Interviewer: The target is a PaaI family thioesterase from Solirubrobacterales: MLADTVPYRGHTSEGRRVVVEVRAHAVVGVLAGIGHYGCATFGEIGPLVVHETGRAAIGAGGRFRFAAGEPARRLTLTGRISRGRLLGTLRVQGTIATGQRCRSDTLHVRASR

The starting design is a 90-residue minibinder: MTRYVVLTFERPDGSTYTATIEVDDDPRLYVPLGPLAQKAIQGVPLDDEAVDALARRLGLSREEVIERVKRHVLQAGPGDRLVSLRVIEE

How does it sit?

Designer: Every structure and outcome here is computed, with nothing measured in an assay. The binder's third helix lays Lys70, Val73 and Leu74 against a hydrophobic patch formed by target Tyr37, Phe42, Ile45, Leu48 and Ile96. From that helix, Arg71 hydrogen-bonds to the backbone of target Pro47, and Gln75 to target Arg73. In the following loop, Ala76 pairs backbones with target Ala97, and Pro78 rests on target Thr95 and Ile96.

Elsewhere, binder Arg11 and Tyr17 meet target Glu70, binder Glu22 reaches target Arg17 and Val49, and binder Ile41 leans on target Ala97.

Interviewer: How does changing binder arginine 71 to isoleucine affect binding?

Designer: It sharply erodes predicted binding. Isoleucine cannot make arginine's hydrogen bond to target Pro47 and only grazes target Ile45, while binder Leu74 loses target Leu48. Apparently little compensates for those losses.

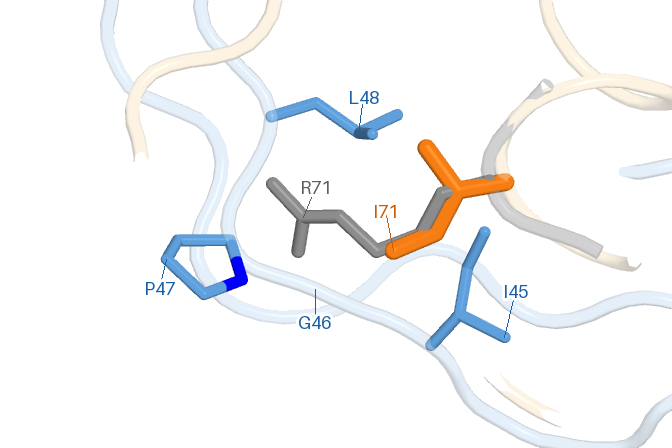
Arginine 71 to isoleucine, with the old side chain gray, the new one orange, and target Ile45, Gly46, Pro47 and Leu48 blue. In every panel, a dashed line is a polar contact in that particular model; a bond that most other predictions lack is treated as absent in the text.

Interviewer: Would changing tyrosine 17 to phenylalanine make binding stronger?

Designer: No, predicted binding stays about the same. Either ring, on the second strand, lies against target Glu70, so the hydroxyl seems dispensable. Binder Pro78 slips off target Ile96 at little apparent cost.

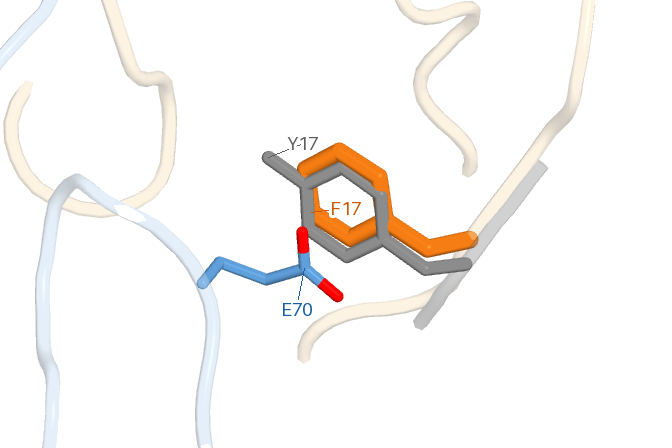
Tyrosine 17 to phenylalanine, beside target Glu70.

Interviewer: Could tyrosine 17 to leucine weaken the interaction?

Designer: Yes, it is predicted to weaken it greatly. The mutant has no reliable placement, so its contacts cannot be read. Since phenylalanine is tolerated, a flat aromatic face may be what suits target Glu70.

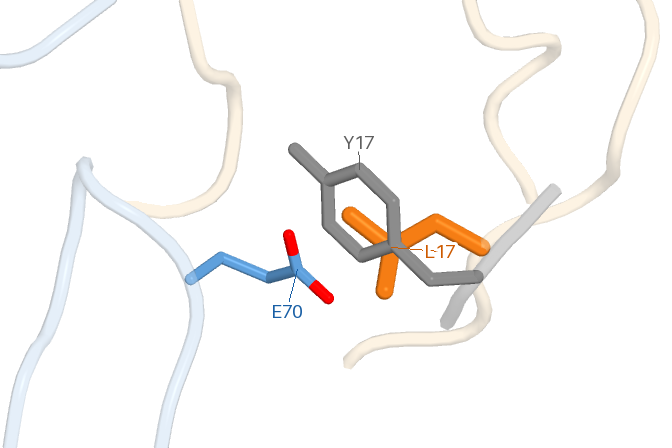
Tyrosine 17 to leucine, with target Glu70.

Interviewer: What does alanine 76 to valine do?

Designer: Modelled binding falls steeply. Alanine pairs backbones with target Ala97, whereas this mutant finds no dependable pose. Such a close approach may leave little room for a branched side chain.

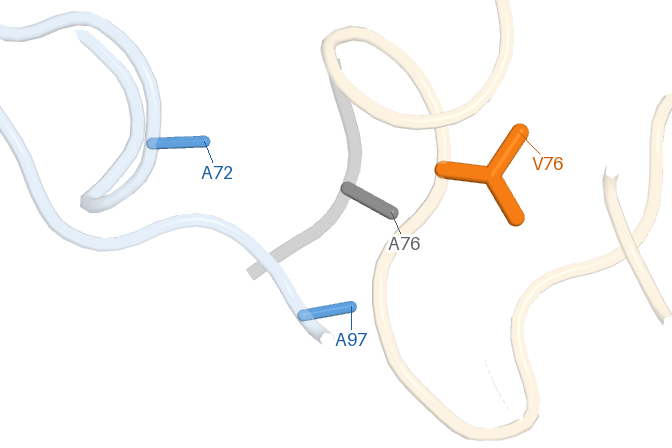
Alanine 76 to valine, with target Ala72 and Ala97.

Interviewer: Would glycine 77 to asparagine strengthen binding?

Designer: No, it is expected to weaken greatly instead. This loop glycine only brushes the target. Asparagine hydrogen-bonds to target Glu70 and the Ala72 backbone and touches Pro71, but the binder shifts. Its Ile41, Arg71 and Leu74 lose target Ala97, Pro47 and Leu48, respectively, which probably outweighs the gains.

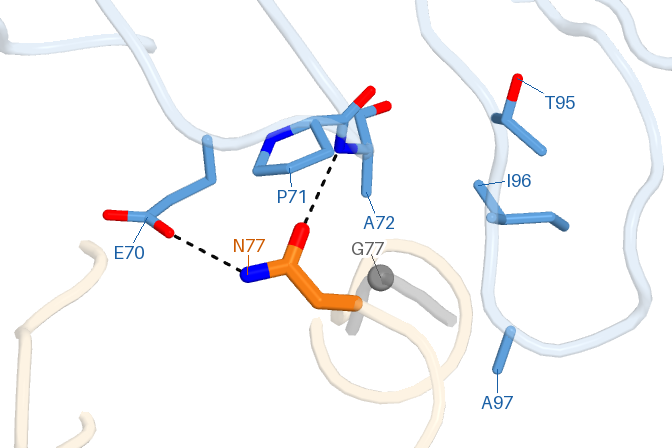
Glycine 77 to asparagine, near target Glu70, Pro71 and Ala72.

Interviewer: Could tyrosine 4 to glutamate, together with tyrosine 17 to tryptophan, weaken the interaction?

Designer: Yes, the pair is predicted to weaken it. On the first strand, position 4 loses its faint contact with target Arg17. Tryptophan still lies against target Glu70, but binder Pro78 leaves target Ile96. Neither change can be blamed alone.

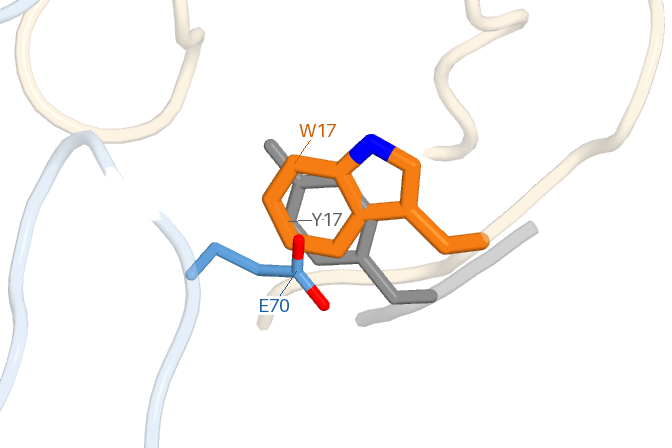
Tyrosine 17 to tryptophan, beside target Glu70.

Interviewer: How does alanine 40 to leucine affect binding?

Designer: It boosts predicted binding, and this mutant replaces the start as the current lead. Alanine, on the first helix, scarcely reaches target Thr98. Leucine extends to target Phe42, plausibly burying more of that hydrophobic ring.

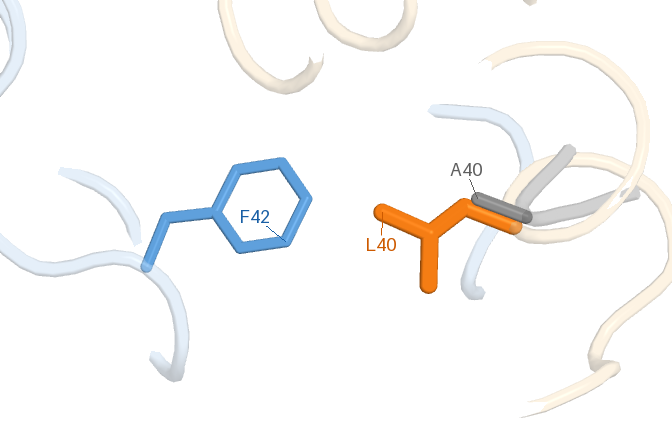
Alanine 40 to leucine, beside target Phe42.

Interviewer: If that lead also carried leucine 74 to valine, would binding get stronger?

Designer: Yes, it is predicted to, so valine joins Leu40 in the current lead. Leu74 contacts target Tyr37, Ile45 and Leu48, while valine meets target Phe42, Ile45 and Ile96. The shorter hydrophobic side chain may let the third helix settle more comfortably.

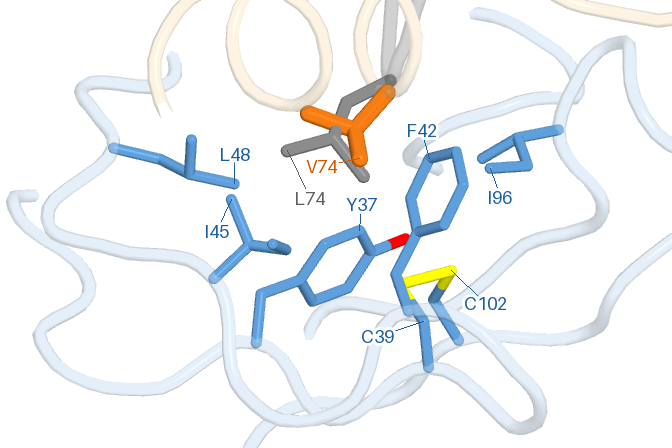
Leucine 74 to valine, among target Tyr37, Phe42, Ile45, Leu48 and Ile96.

Interviewer: Could leucine 40 to tyrosine weaken the interaction?

Designer: Unlikely; computed binding stays similar. Tyrosine also rests on target Phe42, suggesting that an aromatic ring serves as well as an aliphatic chain. The lead keeps leucine.

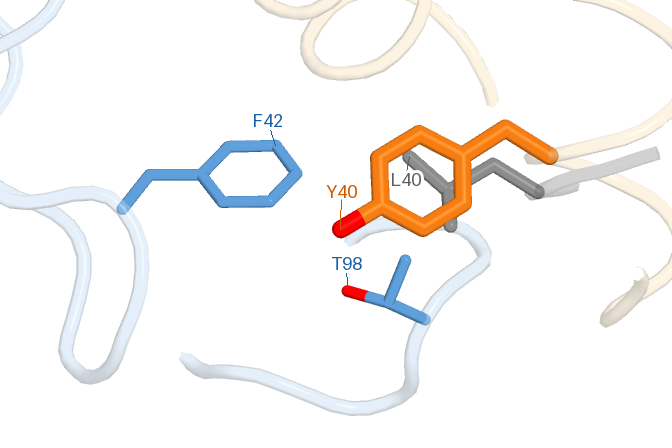
Leucine 40 to tyrosine, near target Phe42 and Thr98.

Interviewer: What happens with arginine 11 to tyrosine plus valine 74 to phenylalanine?

Designer: Predicted binding drops sharply, and no trustworthy pose emerges. Tyrosine cannot reproduce arginine's salt bridge to target Glu70, and phenylalanine may crowd the patch that holds valine. Either or both could be responsible.

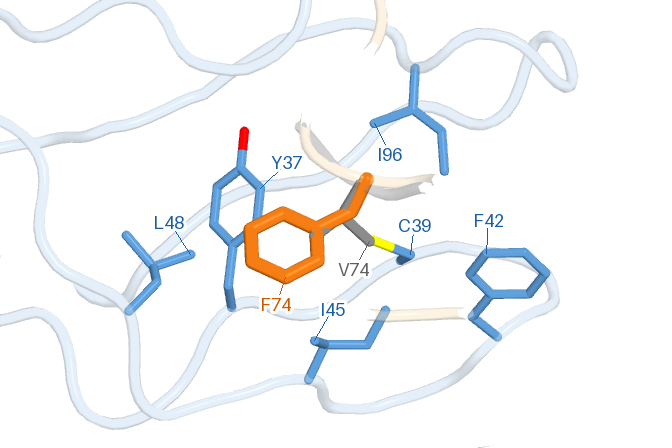
Valine 74 to phenylalanine, with target Tyr37, Phe42, Ile45, Leu48 and Ile96.

Interviewer: Would leucine 40 to asparagine make binding stronger?

Designer: No, it is predicted to be far weaker, with no settled placement. Leucine and tyrosine both offer target Phe42 a broad nonpolar surface. A small polar amide is probably costly to bury there.

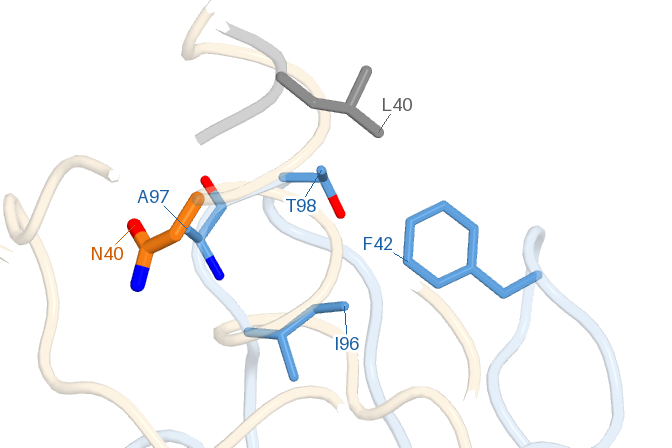
Leucine 40 to asparagine, overlaid on the earlier design's pose near target Phe42, Ile96, Ala97 and Thr98.

Interviewer: Could glycine 77 to leucine weaken the interaction?

Designer: Yes, modelled binding weakens. Leucine reaches target Ala72 and Arg73, and binder Pro78 gains target Ala72. However, binder Tyr17 and Glu22 lose their packing against target Glu70 and Val49, and binder Gln75 now bonds to target Arg73 through its own backbone. Bulk in this loop seems to disturb distant contacts.

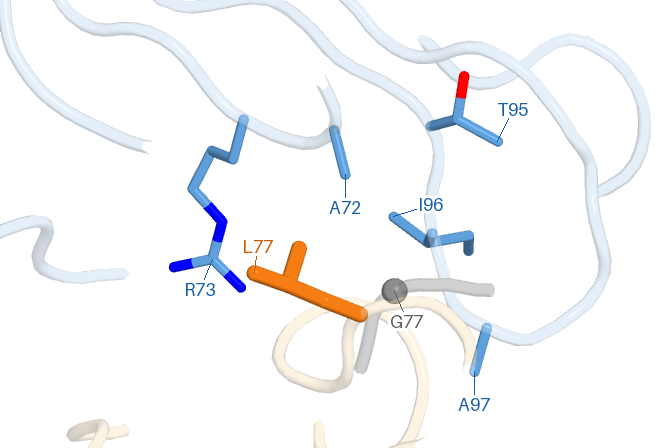
Glycine 77 to leucine, near target Ala72 and Arg73.

Interviewer: What does arginine 11 to lysine do?

Designer: It leaves predicted binding about as it is. Both long, positive side chains reach from the first strand to form a salt bridge with target Glu70. Arginine stays.

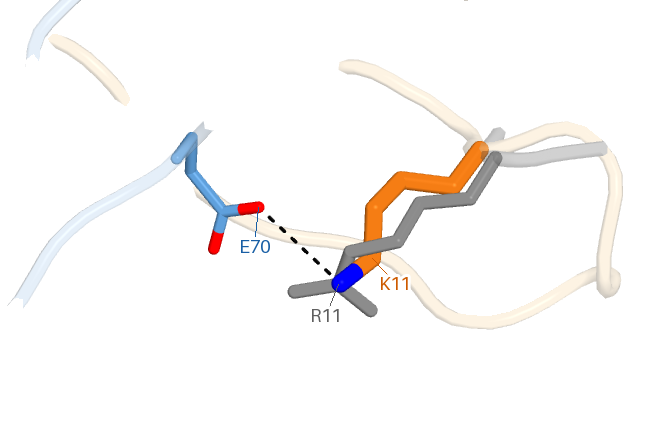
Arginine 11 to lysine, beside target Glu70.

Interviewer: Would arginine 71 to tyrosine strengthen binding?

Designer: No, it is expected to stay about the same, so the lead is unchanged. Tyrosine trades the backbone hydrogen bond at target Pro47 for one at Gly46, and lies along target Ile45, Gly46 and Leu48. Its reach and polar tip may supply what isoleucine lacks.

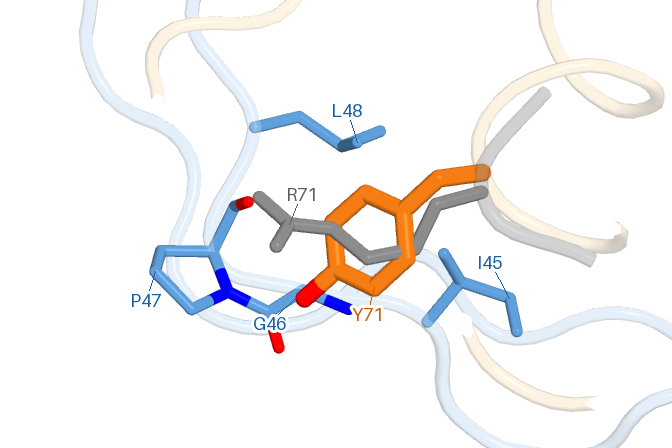
Arginine 71 to tyrosine, with target Ile45, Gly46, Pro47 and Leu48.

Interviewer: Could glycine 77 to alanine weaken the interaction?

Designer: Unlikely; the prediction is similar. Alanine adds a contact with target Pro71, and binder Pro78 gains target Ala97. A methyl group apparently fits where larger side chains are disruptive, but the lead retains glycine.

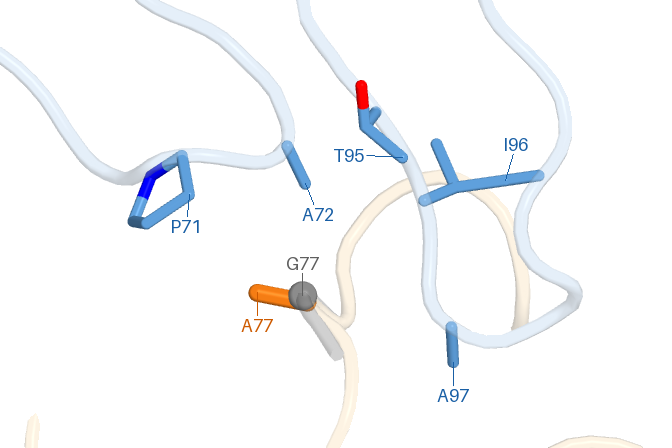
Glycine 77 to alanine, near target Pro71, Ala72 and Ala97.

Interviewer: How do arginine 11 to glutamine and leucine 40 to tryptophan together affect binding?

Designer: Computed binding hardly moves, and neither is kept. Glutamine replaces the salt bridge to target Glu70 with a hydrogen bond, and tryptophan still covers target Phe42. Binder Val74 exchanges target Phe42 for Tyr37. Both changes look tolerable, though opposing effects could cancel.

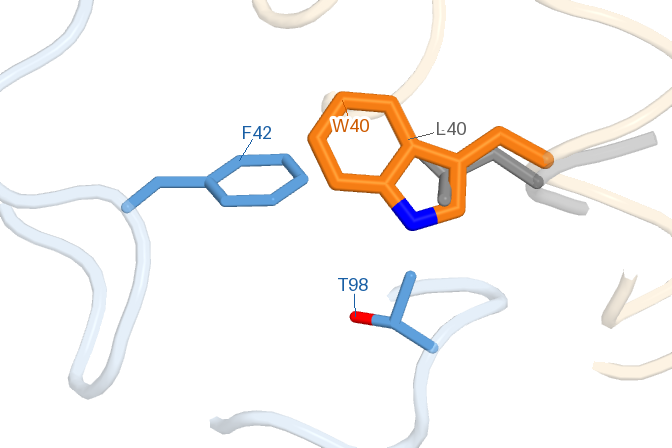
Leucine 40 to tryptophan, near target Phe42 and Thr98.

Interviewer: Would proline 32 to alanine with histidine 72 to isoleucine make binding stronger?

Designer: Yes, predicted binding improves, and both enter the current lead. These positions, on the first and third helices, make no steady target contact before or after. Binder Lys70 gains a hydrogen bond to the backbone of target Phe42, while binder Val74 gains target Tyr37 and loses Phe42 and Ile45. The contacts do not clearly explain the gain. An indirect effect on the helices is possible, but neither change can take the credit alone.

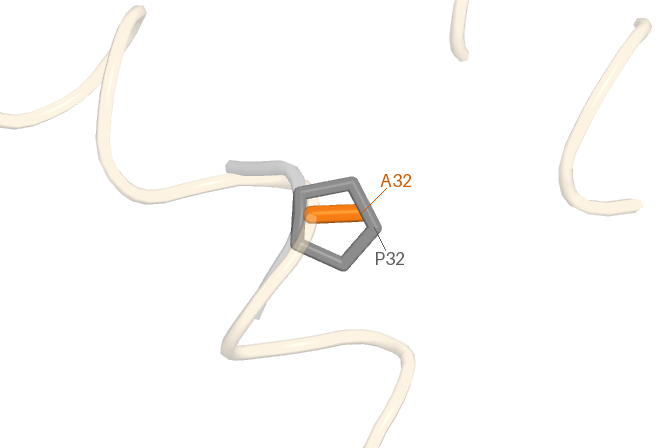
Proline 32 to alanine, with no target residue close enough to draw.

Interviewer: In this lead, could arginine 71 to tyrosine weaken the interaction?

Designer: Unlikely; modelled binding again stays similar, and arginine remains. Arg71 now only skims the target, so its earlier hydrogen bond seems inessential. Tyrosine lies along target Ile45, Gly46 and Leu48 and bonds to the Gly46 backbone. Perhaps offsetting that, binder Val74 loses target Leu48, and binder Gln75 switches to a backbone bond with target Arg73.

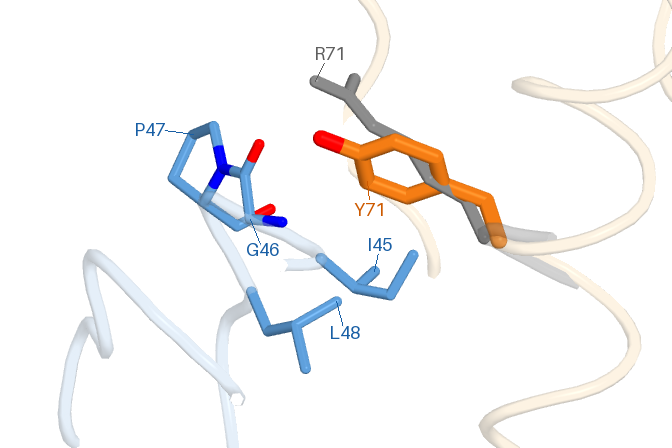
Arginine 71 to tyrosine, beside target Ile45, Gly46, Pro47 and Leu48.

Interviewer: What does alanine 76 to valine do alongside proline 78 to serine?

Designer: The pair severely erodes predicted binding. Valine keeps the backbone bond to target Ala97, but serine gives up proline's packing against target Thr95 and Ile96. Binder Ile41 loses target Ala97, and binder Lys70 loses its bond to target Phe42. New contacts from binder Thr18, Arg71 and Val74 apparently cannot compensate. Valine alone is damaging in the starting design, so serine's share is uncertain.

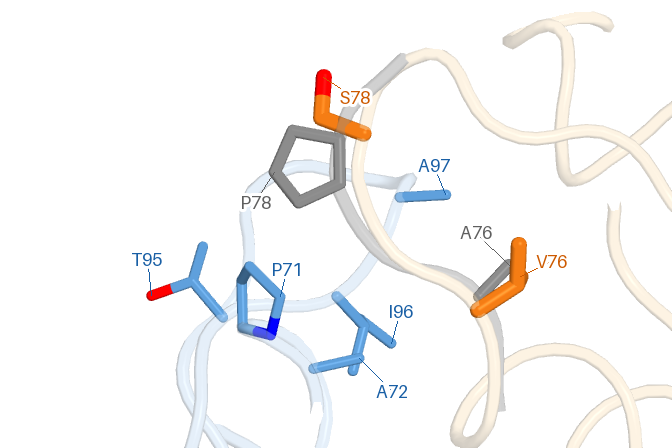
Alanine 76 to valine and proline 78 to serine, near target Thr95, Ile96 and Ala97.

Interviewer: Which design comes out best overall?

Designer: It combines proline 32 to alanine, alanine 40 to leucine, histidine 72 to isoleucine and leucine 74 to valine. It is predicted to bind far better than the start, with a confidently modelled interface.

Its sequence is: MTRYVVLTFERPDGSTYTATIEVDDDPRLYVALGPLAQKLIQGVPLDDEAVDALARRLGLSREEVIERVKRIVVQAGPGDRLVSLRVIEE

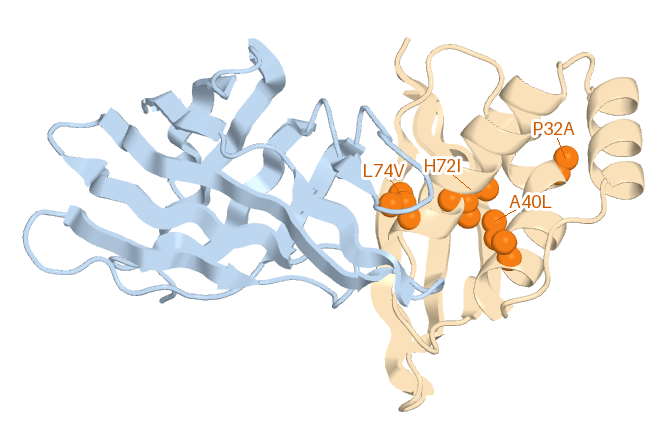
The whole final complex, with the target pale blue, the binder pale orange and side chains that differ from the start as orange spheres.

Interviewer: What does this target want from a binder?

Designer: The predictions favor hydrophobic cover for target Phe42, supplied by binder Lys70's aliphatic stem, Val73 and a sizeable side chain at position 40, such as leucine or tyrosine. At binder position 74, they favor compact valine against target Tyr37, Leu48 and Ile96. Away from the interface, they favor binder Ala32 and Ile72 as a pair.

The binder's loop fares best kept small, with Ala76 pairing backbones with target Ala97, glycine or alanine at 77, and Pro78 against target Thr95 and Ile96. Near target Glu70, the predictions support tyrosine or phenylalanine at binder position 17 and arginine or lysine at 11, possibly glutamine too. Binder position 71 accepts long, polar-tipped arginine or tyrosine.

They disfavor leucine at 17, asparagine at 40, isoleucine at 71, valine at 76 and bulk at 77, where new contacts come at the expense of existing ones.